The target was an Xcc1710-like domain-containing protein from unclassified Gammaproteobacteria.

Target sequence: MKIDIDYNPKGYNKIQGYSAGKIIIAGRDYTSSLILMRSSLISDWPPERHTDMRSEHFSLFLELKPEVLLIGTGRKLEFLNQEITLPLQRASIGCEVMDTGAACRTYNYLVDEGRDVAAALLMIEPSVI

Starting minibinder: MNEKAEKEFREKFEKLMKKDSIDPSELKEAFYDYLLKIRPDLSSRRVRIKAIAAIAYATDKSLSIDEKFERIILLLKYR

The predicted pose of the binder on its target:
Amino acid sequence: MKIDIDYNPKGYNKIQGYSAGKIIIAGRDYTSSLILMRSSLISDWPPERHTDMRSEHFSLFLELKPEVLLIGTGRKLEFLNQEITLPLQRASIGCEVMDTGAACRTYNYLVDEGRDVAAALLMIEPSVI
Amino acid sequence: MNEKAEKEFREKFEKLMKKDSIDPSELKEAFYDYLLKIRPDLSSRRVRIKAIAAIAYATDKSLSIDEKFERIILLLKYR
């Protein structure tokens, strides 16, 4: 029997790993887009691709008001229409767009610093052969 | 417009990445210096977050130096 040592003594969510179609958090595999914060996770976030994103998909952050929102667009950084994130910018939420891998690593760094960070993450799509 | 600044930044980045031991402080300084030149519009918070994400690319062992630079540039220029 393998023991997964998943305990975080500080009591906050960290990303343990990621690969095409998968993000591992607290010993569990997630295969759909998700939102991650220090103390909570929202699975099955509706956008599957960056082109599915609309401003209503981000409206929950107007209530949660993280200091920083990281947006992971999958395998590569994809450009988002500025209108999608404009309400967050007006609310002084620091939005940064990057590929999902970079978002995962940046999230872990910021949460370890004790920062109020949220990550909205698309899965990394498989490579085209 | 900023072609000279980008070339100088690329040369500095490549020099730092070729060291035996990569110093995160030197990378961060290089990213800050470049961002202050090309993105005077950004708040200090956004400059810091972009620099942290750029370090995440720089330390990604799965990327070549050229791939790291391409991703870092796209990130730093993205609004």
């Amino acid at each position: 029997m393998k023991i997964d040592i998943d305990y975080n003594p500080k009591g906050y969510n960290k990303i343990q790993g990621y690969s095409a179609g998968k993000i591992i958090i607290a010993g569990r595999d997630y295969t759909s887009s998700l939102i991650l914060m220090r103390s909570s996770l929202i699975s099955d976030w509706p956008p599957e691709r960056h082109t599915d994103m609309r401003s209503e998909h981000f409206s929950l952050f107007l209530e949660l008001k993280p200091e920083v929102l990281l947006i992971g667009t999958g395998r590569k950084l994809e450009f988002l229409n500025q209108e999608i994130t404009l309400p967050l910018q007006r609310a002084s939420i620091g939005c940064e767009v990057m590929d999902t891998g970079a978002a995962c690593r940046t999230y872990n760094y910021l949460v370890d610093e004790g920062r109020d960070v949220a990550a909205a993450l698309l899965m990394i799509e498989p490579s085209v052969i | 417009m900023n072609e000279k600044a980008e070339k100088e930044f690329r040369e500095k980045f490549e020099k730092l990445m070729k060291k035996d031991s990569i110093d995160p402080s030197e990378l961060k300084e290089a990213f800050y210096d470049y961002l202050l030149k090309i993105r005077p519009d950004l708040s200090s918070r956004r400059v810091r977050i972009k620099a942290i994400a750029a370090i995440a690319y720089a330390t990604d062992k799965s990327l070549s130096i050229d791939e790291k630079f391409e991703r870092i540039i796209l990130l730093l220029k993205y609004r």

All structures and effects described here were predicted by computation, with outcomes judged at the modelled interface rather than measured.

## Mutant 1

R39→H left predicted binding essentially unchanged. Neither arginine nor histidine made a stable contact with the target from this binder loop. The starting design remained the current lead.

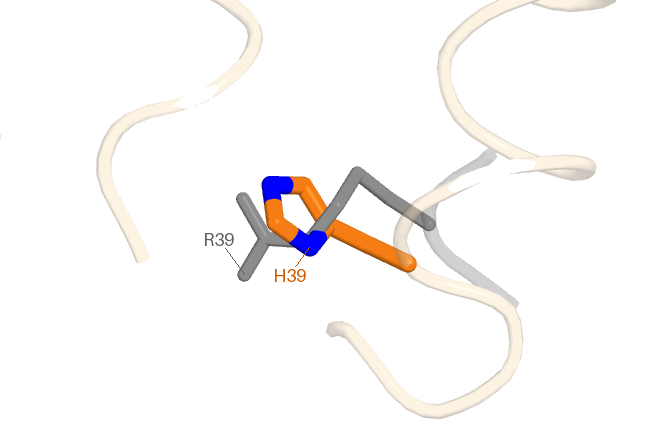
R39→H, with no target residue near enough to draw; close-ups show the old side chain in gray, the new one in orange and target residues in blue. Dashes in these pictures mark polar contacts in a single prediction; the text follows the consensus of the predictions, so the two can differ.

## Mutant 2

With Y57→F, predicted binding was greatly reduced. The tyrosine, on binder helix 3, had hydrogen-bonded to target D99 and lain against D99 and A102. The mutant could not be placed reliably on the target. Phenylalanine lacks only the hydroxyl, suggesting that a polar group mattered here.

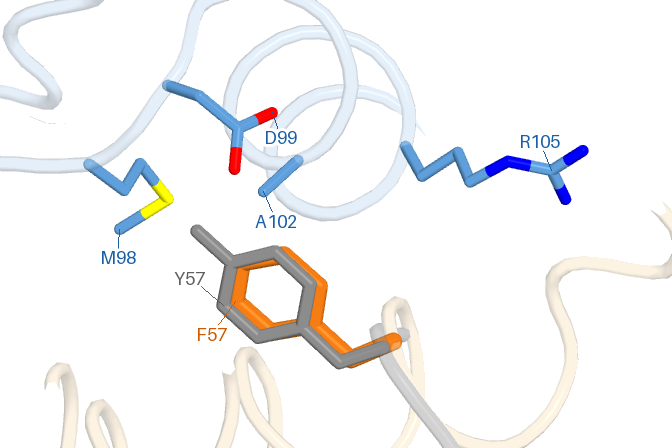
Y57→F beside target M98, D99, A102 and R105.

## Mutant 3

A56→T improved predicted binding. Alanine, on helix 3, had hydrogen-bonded to target R105 only through its backbone. Threonine bonded through its side chain and also rested against the arginine, which probably explained the gain despite a lost salt bridge between binder R71 and target D99. This mutant became the current lead.

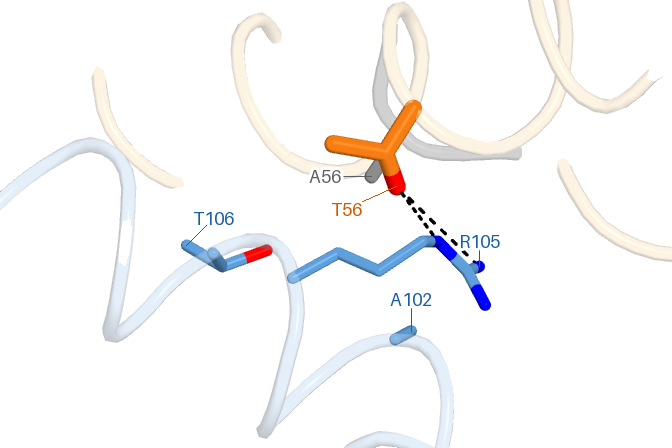
A56→T beside target A102, R105 and T106.

## Mutant 4

T56→S + Y57→L reduced predicted binding. Serine kept the hydrogen bonding and packing with target R105, whereas leucine only grazed target D99 and could not replace the tyrosine's hydrogen bond. That made position 57 the likelier cause, though neither mutation was tested alone.

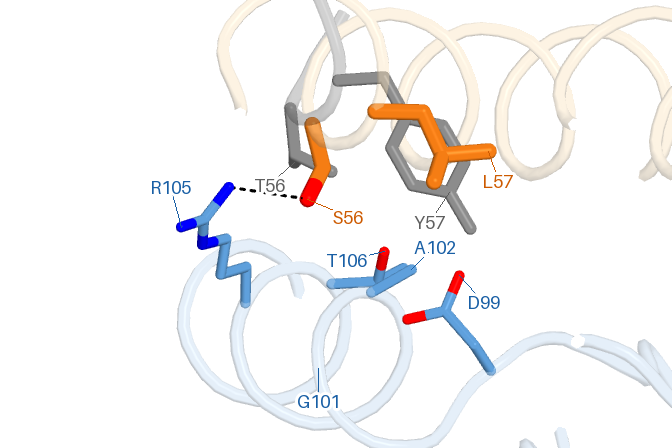
T56→S + Y57→L beside target D99, G101, A102, R105 and T106.

## Mutant 5

Predicted binding was about the same after R71→S. This helix 4 arginine had no persistent target contact in the current lead, and serine made none either. The mutation was not kept.

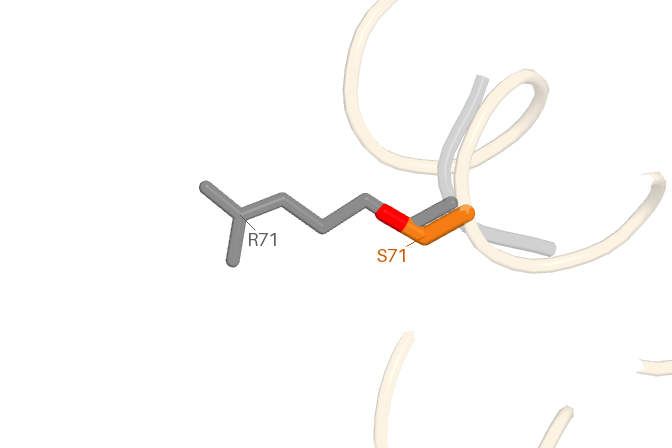
R71→S, with no target residue near enough to draw.

## Mutant 6

R46→Y + L74→I sharply reduced predicted binding. On helix 3, tyrosine touched target V68, G94 and E96 and hydrogen-bonded to E96, but gave up the arginine's salt bridge to it. On helix 4, isoleucine lost the leucine's contact with target L77. The binder also shifted, and its T56 lost a hydrogen bond to target R105. Either mutation could have been responsible.

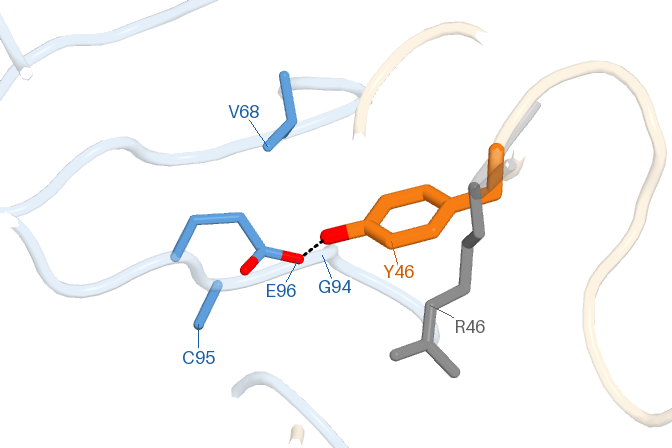
R46→Y beside target V68, G94, C95 and E96, with the old binder superimposed on the new pose.

## Mutant 7

A large reduction in predicted binding followed A53→L + R79→I. Binder A53, on helix 3, had sat against target M98. R79, the binder's last residue, had hydrogen-bonded to the backbone of target L80 and touched Q82. No dependable pose emerged for the mutant. Leucine may have crowded M98, or the loss of the arginine's contacts may have been enough.

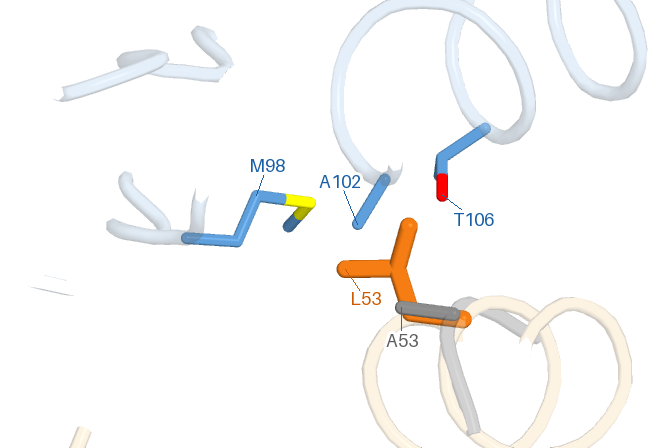
A53→L beside target M98, A102 and T106, with the mutant superimposed on the earlier design's pose.

## Mutant 8

For R45→K + R79→I, predicted binding was greatly reduced. Lysine, on helix 3, preserved the hydrogen bond to the backbone of target S92 and added contact with G94. Isoleucine traded the arginine's contacts with target L80 and Q82 for packing against L77 and F79. The lost polar contact pointed toward position 79, although the pairing left this uncertain.

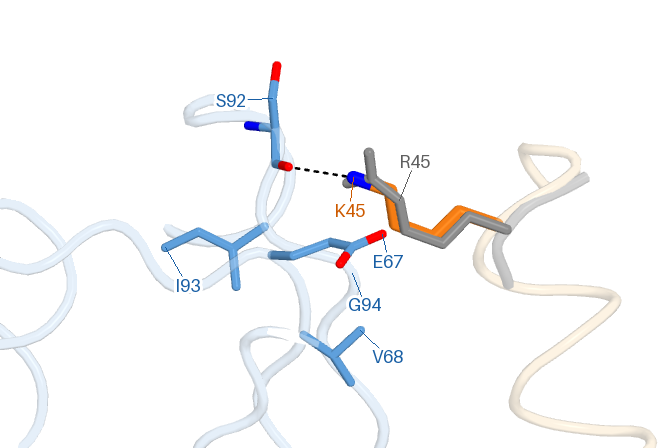
R45→K beside target E67, V68, S92, I93 and G94.

## Mutant 9

R46→K reduced predicted binding. Lysine retained the salt bridge and packing with target E96 and added a hydrogen bond to the backbone of C95, so the contacts did not explain the decline. Arginine's broad, flat guanidinium group may suit this glutamate better than a single amino group.

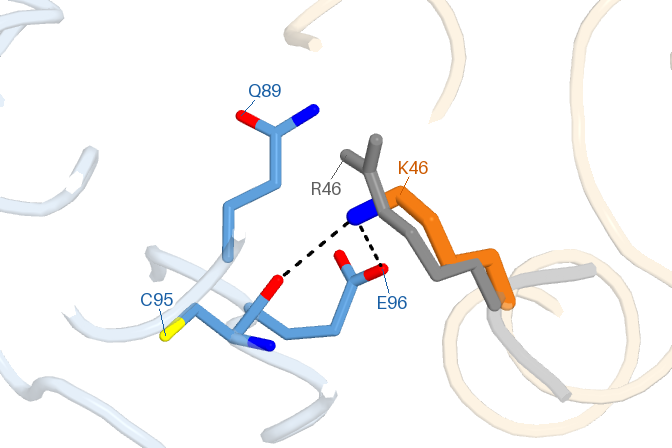
R46→K beside target Q89, C95 and E96.

## Mutant 10

Predicted binding improved with R48→S + Y57→T. Binder R48, on helix 3, had formed a salt bridge with target E113 but lay near the like-charged R115; serine engaged neither. Threonine at 57 exchanged the tyrosine's contacts with target D99 and A102 for a hydrogen bond to R105. Binder T56 gained a backbone hydrogen bond to R105, D60 formed a salt bridge with it, and I49 touched target L110.

Less repulsion, a fuller polar network around R105, or both could have helped. Both mutations joined A56→T in the current lead.

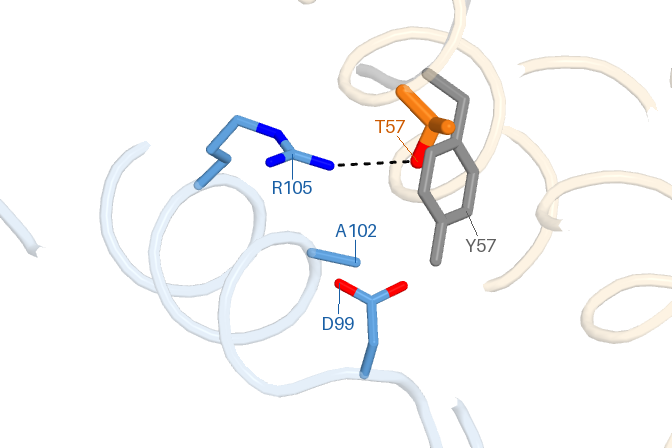
Y57→T beside target D99, A102 and R105.

## Mutant 11

I49→F + R79→F left predicted binding much reduced. At 49, on helix 3, the ring kept the isoleucine's contacts with target V68, E96 and L110 and also reached E67 and R115. At 79, phenylalanine lay against target L77, E78, F79 and V97 but lost the hydrogen bond to L80. Binder L74 and Y78 lost contact with target L77, and binder L75 moved from M98 to L77. The added bulk may have disturbed the existing packing.

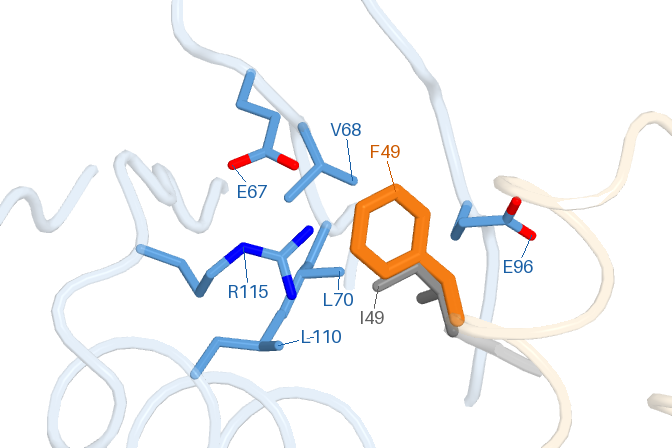
I49→F beside target E67, V68, L70, E96, L110 and R115.

## Mutant 12

L75→I made no appreciable difference to predicted binding. Both side chains rested on target M98 from helix 4, suggesting that this hydrophobic contact tolerated either branching pattern. The current lead kept its leucine.

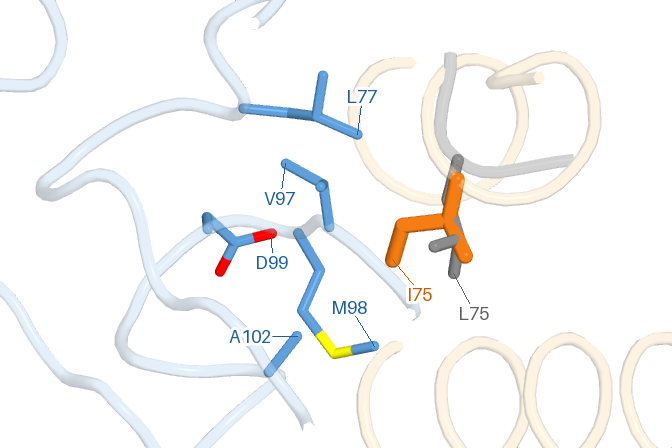
L75→I beside target L77, V97, M98, D99 and A102.

## Mutant 13

D60→M + R79→N reduced predicted binding. Methionine, in the loop after helix 3, touched target R105 but could not reproduce the aspartate's salt bridge. Asparagine left target L80 and Q82, contacting F79 and V97 and hydrogen-bonding to the V97 backbone. Binder L74 and Y78 lost contact with target L77, and binder R71 lost its hydrogen bond to target R75. The two mutations' effects could not be separated.

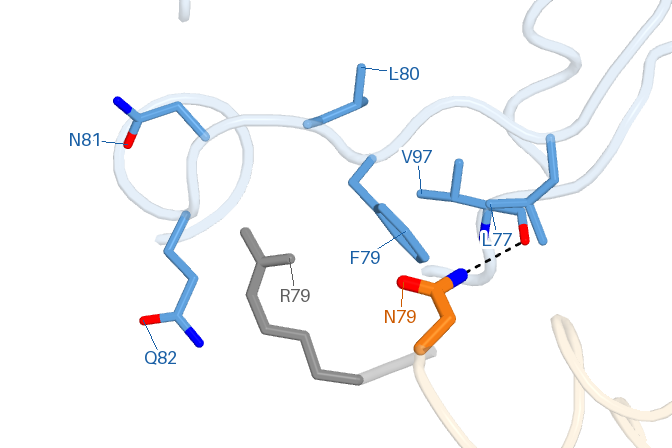
R79→N beside target L77, F79, L80, N81, Q82 and V97.

## Mutant 14

After S64→T, predicted binding was essentially unchanged. Neither residue held a contact with the target from this binder loop, and the mutation was not carried forward.

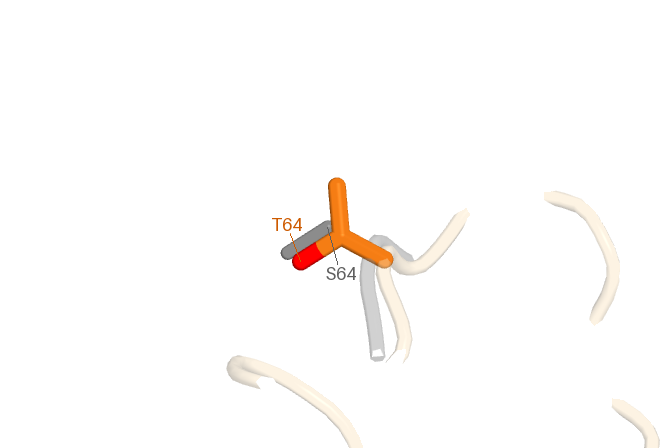
S64→T, with no target residue near enough to draw.

## Mutant 15

R71→S, now made in the lead carrying S48 and T57, left predicted binding about the same. Here the arginine had formed a salt bridge with target D99 and a hydrogen bond to the backbone of target R75. Serine hydrogen-bonded to D99 instead. New contacts elsewhere, including a salt bridge from binder E70 to target K76, may have offset the losses, among them binder R79's bond to target L80. The current lead stayed in place.

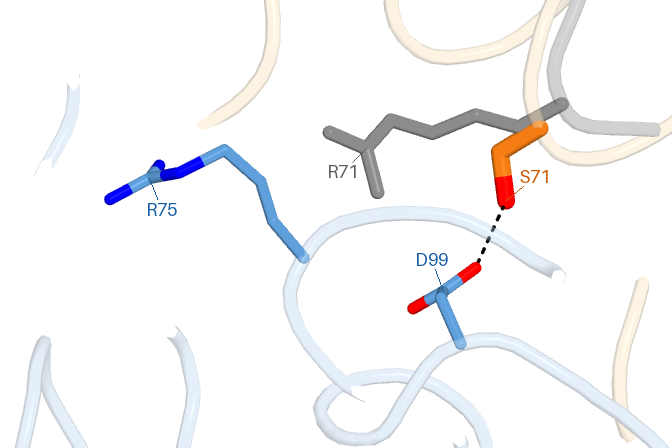
R71→S beside target R75 and D99.

## Mutant 16

Predicted binding was strongly reduced by R46→K + L74→F. Lysine again kept the salt bridge with target E96 and bonded to the C95 backbone. Phenylalanine touched only target L77, where leucine had contacted both L77 and F79. R46→K alone had caused a smaller decline in an earlier lead, so the ring probably added to the cost.

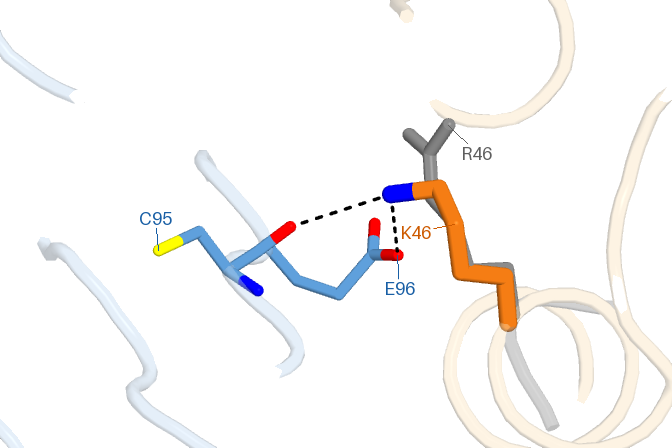
R46→K beside target C95 and E96.

## Mutant 17

L74→Y greatly reduced predicted binding. Tyrosine kept the contacts with target L77 and F79 and added V97. On helix 3, however, binder T56 and T57 each lost a hydrogen bond to target R105, I49 lost contact with E96, and R45 approached both E67 and the like-charged R115. The larger side chain seemed to fit locally at the expense of the rest of the interface.

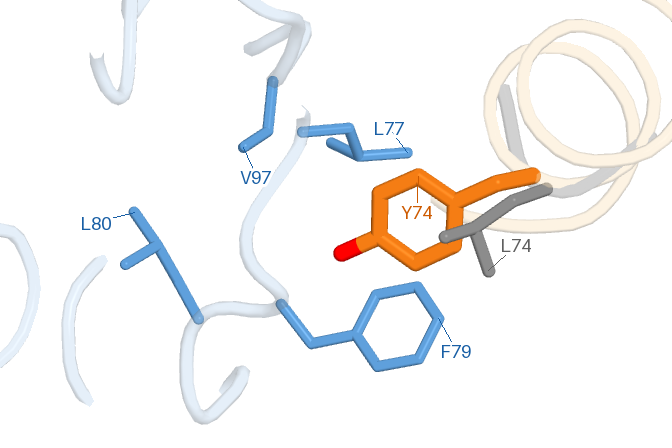
L74→Y beside target L77, F79, L80 and V97, with the old binder superimposed on the new pose.

## Final design

The best design was mutant 10, carrying R48→S + A56→T + Y57→T. Its predicted binding was greatly improved over the start, and its interface was modelled with confidence.

Final sequence: MNEKAEKEFREKFEKLMKKDSIDPSELKEAFYDYLLKIRPDLSSRRVSIKAIAAITTATDKSLSIDEKFERIILLLKYR

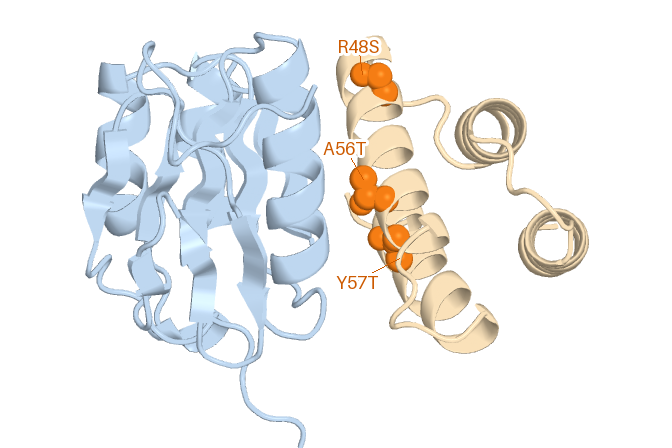
The final complex, with the target in pale blue, the binder in pale orange and side chains that differ from the start as orange spheres.

## What the predictions favored

The predictions favored a polar cluster around target R105, with threonines at binder 56 and 57 and aspartate at 60. Only A56→T was shown to help by itself; T57 arrived together with serine at 48, which removed a positive charge near target R115. Both mutants with a purely hydrophobic residue at 57 fared worse. Target E96 was met by binder R46 and K50, with arginine preferred over lysine at 46.

Hydrophobic packing came from binder I49 on target V68 and L110, I52 on Y109, A53 and L75 on M98, and L74 and Y78 on L77 and F79. Position 75 accepted isoleucine, while 39, 64 and 71 tolerated the substitutions tried.

The clearest thing to avoid was an aromatic ring at 74. Larger residues at 49 and 53 and replacements for R79, which bonded to the target L80 backbone, also looked unfavorable, but were tested only alongside other mutations. Extra contacts alone did not ensure better predicted binding, particularly when existing packing or the bonds to target R105 were lost.